Designing a nanobody against a DUF7674 domain

The target was a DUF7674 domain-containing protein, or possibly one domain of it. The site was a largely helical surface, where leucines lay among charged and polar side chains.

Target sequence: MLPDAKIPLLIAQQIPALSPGMEQTGPVTQTIRTFTAYTKQLINKGQLQEVKKCFSMAGVLYRNGSTLLKNAIEDVFLYSISPFLEAQQYIKESLPQSLKHLRNQHLKNTLC

Starting design, a 116-residue nanobody: EVQLVESGGGLVQAGGSLRLFCAASGFTVNNDITAWLRQAPGKRREWVALILPDGGTEYADSVKDRFTISRDNAKNTVSLQMNSLKPEDTAIYFCARVLGIRSKLWGQGTQVTVSS

Structure prediction before any mutation:
Amino acid sequence: MLPDAKIPLLIAQQIPALSPGMEQTGPVTQTIRTFTAYTKQLINKGQLQEVKKCFSMAGVLYRNGSTLLKNAIEDVFLYSISPFLEAQQYIKESLPQSLKHLRNQHLKNTLC
Amino acid sequence: EVQLVESGGGLVQAGGSLRLFCAASGFTVNNDITAWLRQAPGKRREWVALILPDGGTEYADSVKDRFTISRDNAKNTVSLQMNSLKPEDTAIYFCARVLGIRSKLWGQGTQVTVSS
Repeated sequence: MLPDAKIPLLIAQQIPALSPGMEQTGPVTQTIRTFTAYTKQLINKGQLQEVKKCFSMAGVLYRNGSTLLKNAIEDVFLYSISPFLEAQQYIKESLPQSLKHLRNQHLKNTLC
Repeated sequence: EVQLVESGGGLVQAGGSLRLFCAASGFTVNNDITAWLRQAPGKRREWVALILPDGGTEYADSVKDRFTISRDNAKNTVSLQMNSLKPEDTAIYFCARVLGIRSKLWGQGTQVTVSS
């Protein structure tokens, strides 16, 4: 399990453009808000290879994170990118399987 | 153009069978959850069956073991086999593509009428 205190450094190492936004340590939920905002900027700019890197990172954080981090990926990251997934199939196809599965369980529950 | 078109509805005697079809255009059916819902006169629309992108299926208790949802990726269709039909199955049946929590694409519906 990845410790919450290490998450800003991990993100900065994998996504160097986020290093300035990761210099301040705070609650992991704030780290995820910053990461999410950057991911949305990339989607809006059409920078698909960088979006895939962010999606891969989100998958790693979700699979290996604390309960608090998993909840942030679910409630902040996936929630915020959902309109883009609905509008653009190729962005949805770029999600890691763990996040696709999570999203499908949420959508199924809206029917039942 | 993105759309769903239902077909196969009709009049059938109680105990009979009917197969509904949902033809998708403008997208590939196996990318999203597809569901069948129904609405009887004066009642709320209720879900009946769904199929997940991975092929998993689920059914409402009222139709379990009588209805079967399936998907034909080559024809880009989803179907609902309805066996042992009862008068209470009388409804307009809709297929839906689940795009998001508040976002669904609906077909126009097909009428199923089960006479006693």

Numbering runs sequentially along each chain, without an antibody scheme, and swaps always refer to the binder. All the structures and binding outcomes here were computed, and none was measured.

At the start, the binder's Asp32 and Glu58 formed salt bridges with target Lys92 and Lys108, respectively, while its hydrophobic side chains gathered around target Leu107 and Leu111. Each mutant was built on the best design so far and compared with it.

1. We began with p.Ser103Asn/p.Lys104Tyr, in CDR3. Ser103 had only grazed target Glu86, and Lys104 had rested against target Leu111. The prediction was that this mutant may well bind more tightly than the start, so both swaps were carried forward. Asn103 hydrogen-bonded to Glu86, and Tyr104 stayed against Leu111. The binder's Arg97 gained a hydrogen bond to target Gln89, while its Ala35 and Val98 left Leu111. The longer reach of asparagine plausibly helped, though neither swap was tested alone.

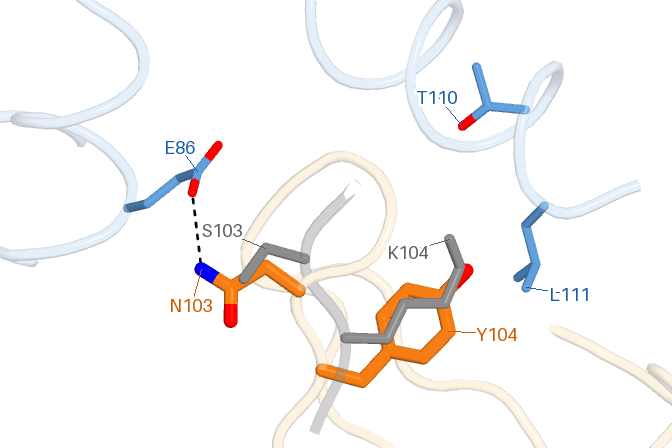
The p.Ser103Asn/p.Lys104Tyr swaps near target Glu86, Thr110 and Leu111, with old side chains gray, new ones orange and target residues blue. In every panel, a dashed line is a polar contact in that particular model; only those that persist from model to model count as bonds in the text.

2. Next came p.Pro53Gly/p.Asp54Ser, in CDR2. Pro53 had leaned on target Asn104, and Asp54 had brushed target His101. The predicted binding outlook was strongly negative. No reliable bound structure emerged, so there were no new contacts to inspect. Trading rigid proline for flexible glycine may have loosened the loop, although the lost charge could also have mattered.

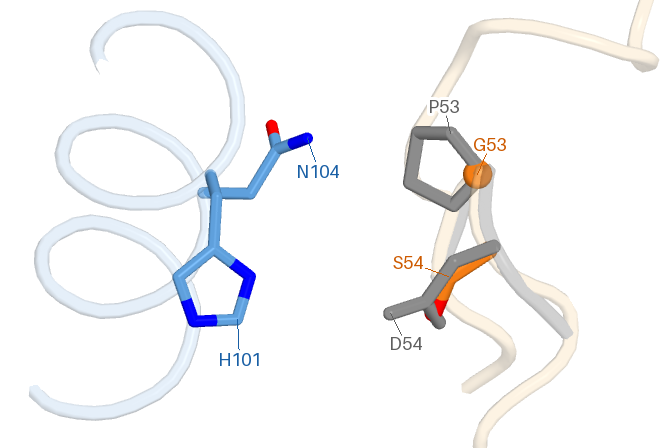
The p.Pro53Gly/p.Asp54Ser swaps, laid onto the earlier pose, near target His101 and Asn104.

3. In p.Ile33Met/p.Ile101Met, two branched side chains became longer and more flexible. Ile33, in CDR1, had sat against target Asn104, Leu107 and Lys108, and Ile101, in CDR3, against target Thr110. When both swaps were made, predicted binding went down sharply. The mutant could not be placed with confidence. Either methionine might have fitted poorly, and this pair could not tell us which.

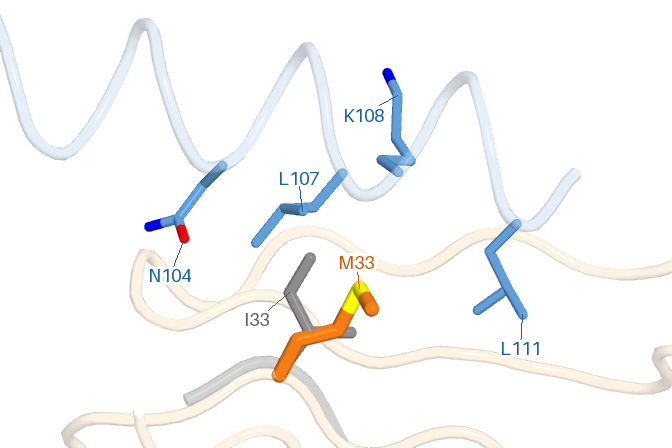
The p.Ile33Met swap, laid onto the earlier pose, beside target Asn104, Leu107, Lys108 and Leu111.

4. Back in CDR2, p.Leu50Tyr/p.Leu52Gln replaced two leucines. Both had touched target Lys108, and Leu50 had also reached target Leu111. After these swaps, the binder was expected to bind far more loosely, and its position on the target was uncertain. Lysine has a long hydrocarbon stem, which leucines may have covered better than a bulky ring and a polar amide could.

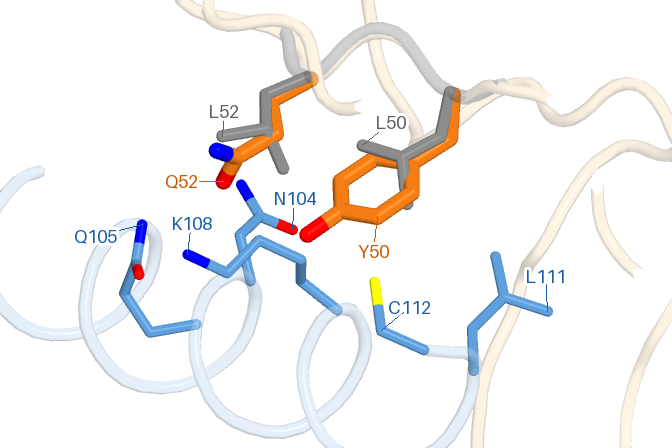
The p.Leu50Tyr/p.Leu52Gln swaps, laid onto the earlier pose, near target Asn104, Lys108 and Leu111.

5. We then had p.Asn31Glu/p.Ile101Met. Asn31, in CDR1, had made a backbone hydrogen bond with target Lys92 and a hydrogen bond with target Glu93, while Ile101 had met target Thr110. For predicted binding, the pair was very harmful, and it yielded no dependable complex. Glu31 might have been repelled by Glu93. Met101 also came under suspicion, having now appeared twice with the same result.

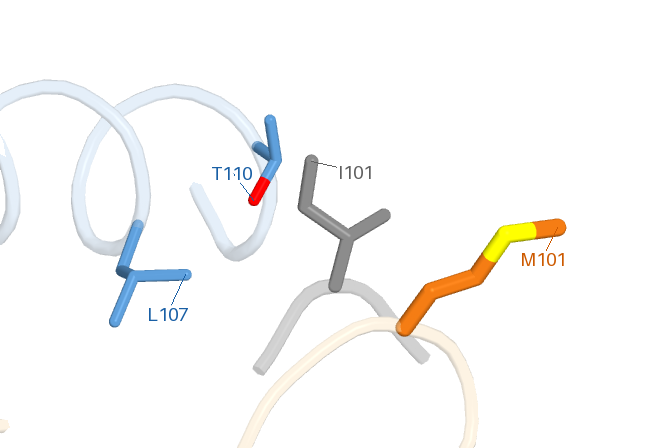
The p.Ile101Met swap, laid onto the earlier pose, near target Leu107 and Thr110.

6. The mutant p.Ile33Met/p.Tyr104Lys revisited position 33 and restored the original lysine at 104. Ile33 had contacted target Asn104, Leu107 and Lys108, and Tyr104 had contacted target Leu111. With these swaps in place, the modelled binder appeared to outbind the best design so far, and both were kept. Met33 held the same partners, while Lys104 lay against target Thr110 and hydrogen-bonded to it. Elsewhere, the binder's Ala35 and Leu37 met Leu111, and Asn31 met target Gln89. Its Trp47, Leu50 and Pro53 lost touch with target Cys112, Leu111 and Asn104, respectively. The new hydrogen bond may have helped. Met33 was evidently acceptable, which pointed toward Met101 as the trouble in mutant 3.

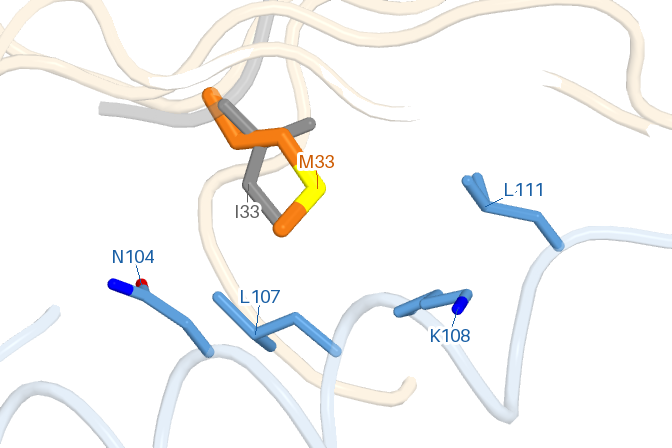
The p.Ile33Met swap among target Asn104, Leu107, Lys108 and Leu111.

7. With p.Leu52Lys/p.Leu99Lys, two positive charges went in. Leu52 had been resting on target Asn104, and Leu99, in CDR3, had made a backbone hydrogen bond with target Arg103. By the calculation, this mutant may well bind far less tightly than the best design so far. It found no convincing placement. Lysines may have been unwelcome on a surface already bearing Lys92, Arg103 and Lys108.

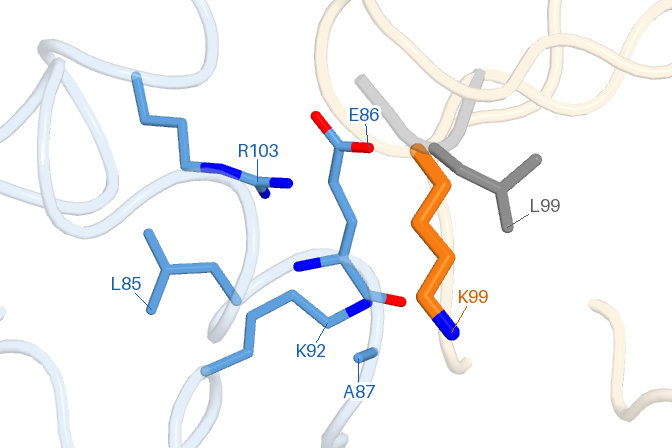
The p.Leu99Lys swap, laid onto the earlier pose, near target Glu86, Lys92 and Arg103.

8. At the same positions, p.Leu52Ala/p.Leu99Tyr shrank the leucine touching target Asn104 and enlarged the one whose backbone held target Arg103. The computed outlook for binding was decidedly negative, with the bound arrangement left in doubt. Neither swap added charge, so shape may have mattered too: alanine could have left a gap, or tyrosine crowded its neighbours.

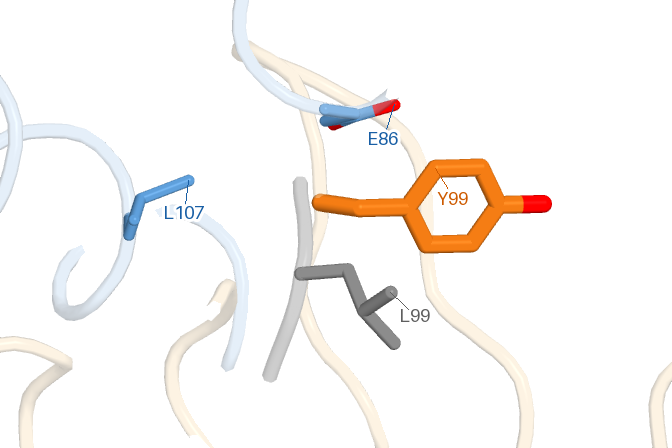
The p.Leu99Tyr swap near target Glu86 and Leu107.

9. The swaps p.Ile101Asn/p.Lys104His concerned target Thr110, which both old residues had touched and to which Lys104 had hydrogen-bonded. Making them sent predicted binding steeply down. Yet Asn101 and His104 both still touched Thr110, and His104 kept the hydrogen bond. The contacts therefore did not explain the drop. One possibility was that position 101 needed a nonpolar side chain beside the threonine's methyl group.

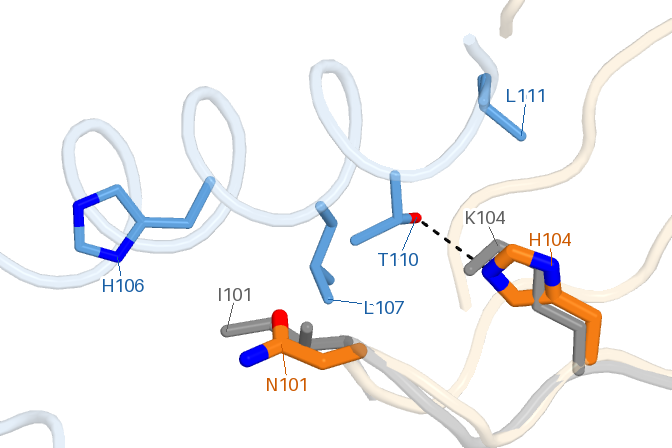
The p.Ile101Asn/p.Lys104His swaps near target His106, Leu107, Thr110 and Leu111.

10. In p.Met33Val/p.Leu52Ser, both side chains got smaller. Met33 had spanned target Asn104, Leu107 and Lys108, and Leu52 had adjoined Asn104. Afterwards, the binder was predicted to bind much more loosely, and no trustworthy complex was obtained. Shortening both residues may have left too little nonpolar surface against this stretch of helix.

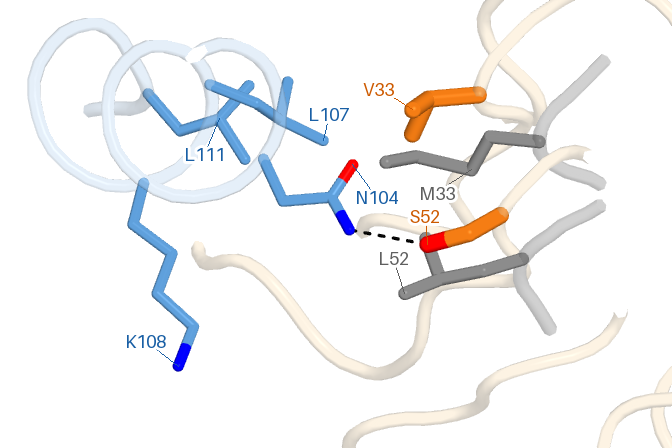
The p.Met33Val/p.Leu52Ser swaps near target Asn104, Leu107, Lys108 and Leu111.

11. Then came p.Asn31Leu/p.Gly100Ser. Asn31 had touched target Gln89 and bonded through its backbone to target Lys92, while Gly100, in CDR3, had skimmed target Glu86 and Leu107. For modelled binding, these swaps were severely harmful. Leu31 preserved both interactions, and Ser100 even pressed against Glu86 and hydrogen-bonded to it, so the contacts offered no explanation. Perhaps the loop needed glycine's backbone freedom, or leucine suited its polar surroundings poorly.

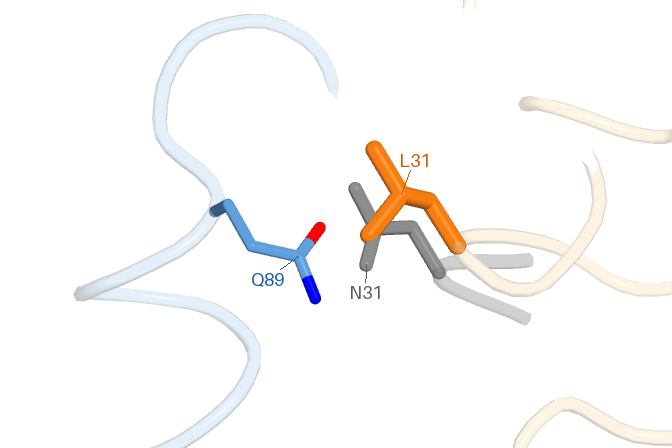
The p.Asn31Leu swap beside target Gln89.

12. The pair p.Asn31Pro/p.Leu99Val altered two residues with backbone hydrogen bonds, Asn31 to target Lys92 and Leu99 to target Arg103. Asn31 had also touched target Gln89. In the prediction, this binder appeared to fall far short of the best design so far. Pro31 made no lasting contact, and Val99 only grazed target Glu86, Lys92 and Arg103. The binder's Asp32 gained contacts, including a salt bridge to Arg103, but its Trp47, Glu58 and Ile101 lost their packing against target Leu111, Lys108 and Thr110, respectively. Losing both backbone bonds probably unsettled the wider interface.

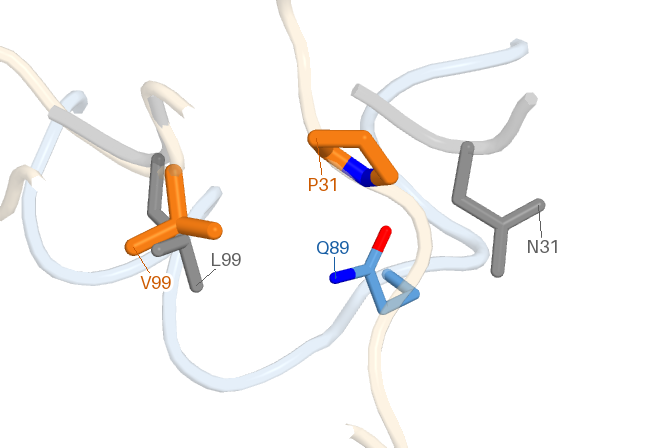
The p.Asn31Pro/p.Leu99Val swaps, shown with target Gln89.

13. In p.Asn31Gly/p.Leu52Phe, the old residues were Asn31, beside target Gln89 and Lys92, and Leu52, beside target Asn104. The model suggested that this mutant may well bind less tightly than the best design so far. Gly31 kept the backbone bond to Lys92 but lost Gln89, Phe52 still met Asn104, and the binder's Ala35 left target Leu111. The lost packing may account for the decline. It was milder than with the other swaps at 52, perhaps because phenylalanine remained large and hydrophobic.

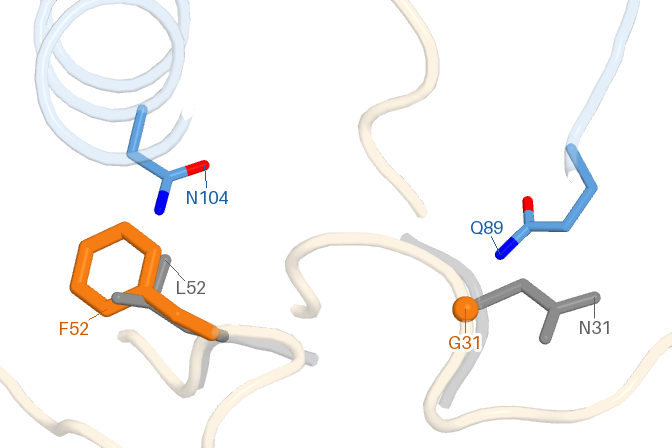
The p.Asn31Gly/p.Leu52Phe swaps near target Gln89 and Asn104.

14. We returned to CDR3 with p.Leu99Ile/p.Ile101Val. Leu99 had supplied the backbone bond to target Arg103, and Ile101 had lain against target Thr110. The predicted binding outlook was positive, and both swaps were carried forward. Ile99 retained the bond and also settled against target Glu86. Val101 still touched Thr110, although the binder's Lys104 no longer nestled against that threonine. These similar hydrophobic shapes may have refined the fit, but the credit could not be divided between them.

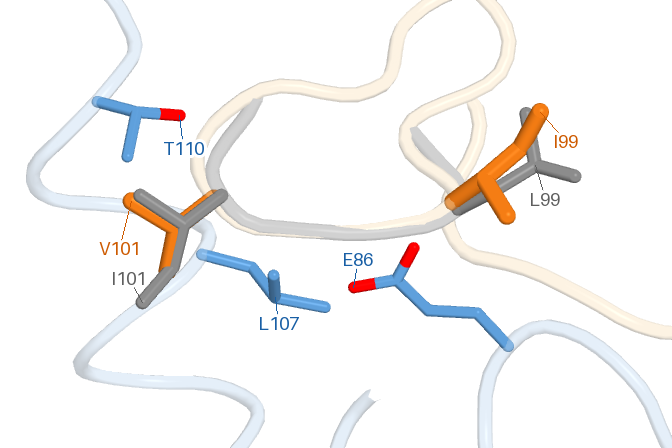
The p.Leu99Ile/p.Ile101Val swaps near target Glu86, Leu107 and Thr110.

15. Next was p.Ile99Val/p.Gly100Arg. Ile99 had engaged target Glu86 and Arg103, and Gly100 had lightly touched those two and target Leu107. With both swaps made, computed binding dropped a long way, and the docking became unreliable. Arginine may have been too large for the space glycine occupied. Valine might also have been too short at 99, which would fit mutant 12.

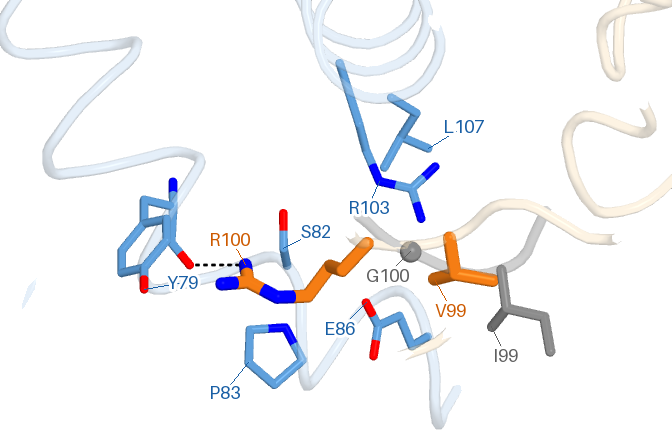
The p.Ile99Val/p.Gly100Arg swaps near target Glu86, Arg103 and Leu107.

16. The mutant p.Leu52Asp/p.Ile99His changed Leu52, which had met target Asn104, and Ile99, which had met target Glu86 and Arg103. After these swaps, the binder was expected to hold on far more loosely. No credible bound structure was found. Both positions had lost an aliphatic side chain, and burying polar replacements could have cost water interactions that the target did not repay.

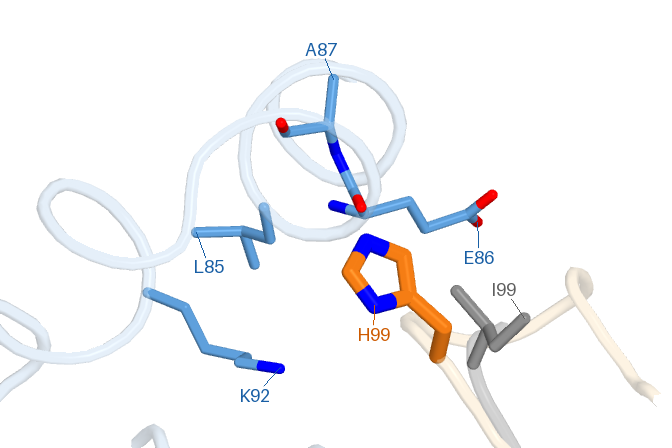
The p.Ile99His swap, laid onto the earlier pose, near target Leu85, Glu86, Ala87 and Lys92.

17. With p.Gly100Tyr/p.Val101Arg, two neighbours grew. Gly100 had passed close to target Glu86, Arg103 and Leu107, and Val101 had touched target Thr110. The effect on predicted binding was highly detrimental, and the mutant's placement was doubtful. Crowding seemed a reasonable explanation, since this part of CDR3 had run along the target with small side chains.

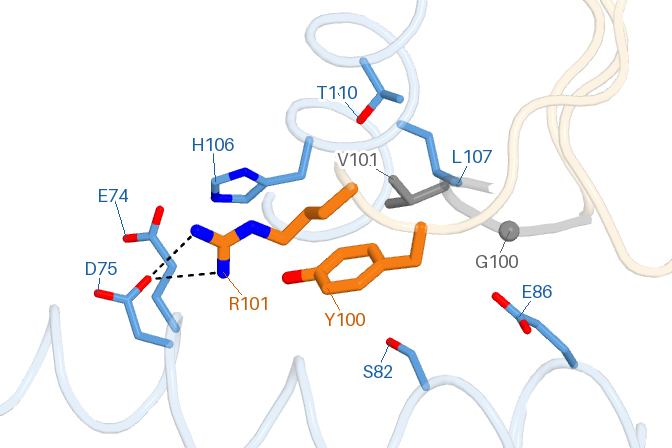
The p.Gly100Tyr/p.Val101Arg swaps near target Glu86, His106, Leu107 and Thr110.

18. In p.Ile99Lys/p.Asn103Val, both old residues had contacted target Glu86, Ile99 by packing and Asn103 by a hydrogen bond. Ile99 had also bonded to target Arg103. With these swaps, the modelled binder appeared to badly underperform the best design so far, and it adopted no well-defined pose. Valine's side chain cannot hydrogen-bond, and lysine at 99, as in mutant 7, may have been repelled by Arg103.

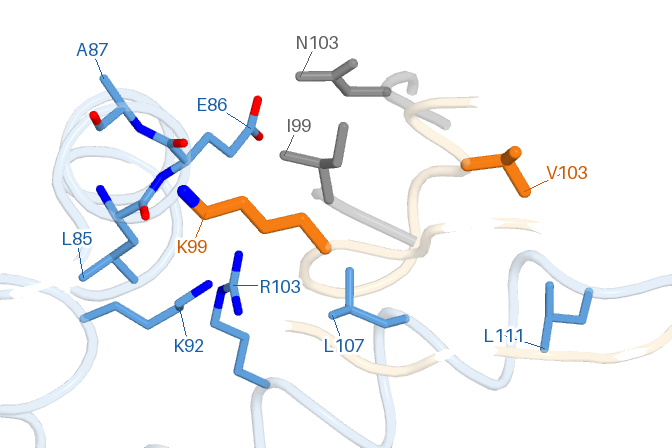
The p.Ile99Lys/p.Asn103Val swaps, laid onto the earlier pose, near target Glu86, Lys92, Arg103 and Leu107.

The best design overall was mutant 14, which differed from the start by p.Ile33Met/p.Leu99Ile/p.Ile101Val/p.Ser103Asn. It was predicted to bind far better than the starting nanobody, and its interface was modelled with confidence.

Final sequence: EVQLVESGGGLVQAGGSLRLFCAASGFTVNNDMTAWLRQAPGKRREWVALILPDGGTEYADSVKDRFTISRDNAKNTVSLQMNSLKPEDTAIYFCARVIGVRNKLWGQGTQVTVSS

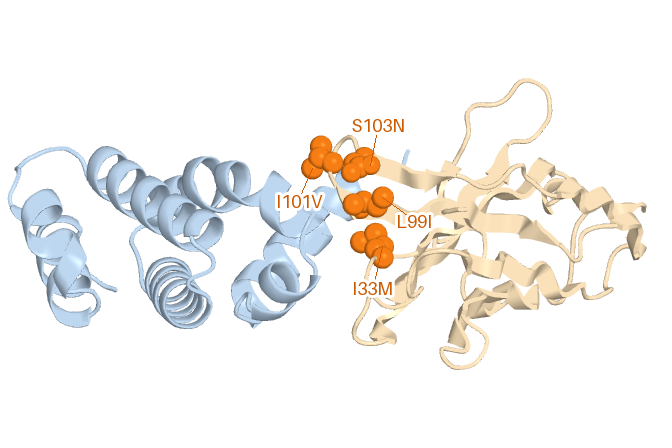
The whole final complex, with the target pale blue, the binder pale orange and side chains that differ from the start as orange spheres.

So what did this target want? Swaps always came in pairs, so single-position preferences remain inferences. The predictions favored a hydrophobic face over target Asn104, Leu107, Lys108 and Leu111, built from the binder's Met33, Leu50, Leu52 and Val98, with Ala35, Leu37 and Trp47 around Leu111. In CDR3, they favored isoleucine at 99 against target Glu86, glycine at 100, and a compact, branched hydrophobic residue at 101 against target Thr110.

Polar contacts completed the interface. The binder's Asn103 hydrogen-bonded to target Glu86 and its Lys104 to target Thr110, while the backbones of Asn31 and Ile99 held target Lys92 and Arg103. The acidic Asp32 and Glu58, never varied, paired with target Lys92 and Lys108.

The predictions argued against small or polar residues at binder position 52, charged or aromatic ones at 99, any side chain at 100, and long or polar ones at 101. They also favored leaving Asn31 and the Pro53–Asp54 stretch alone.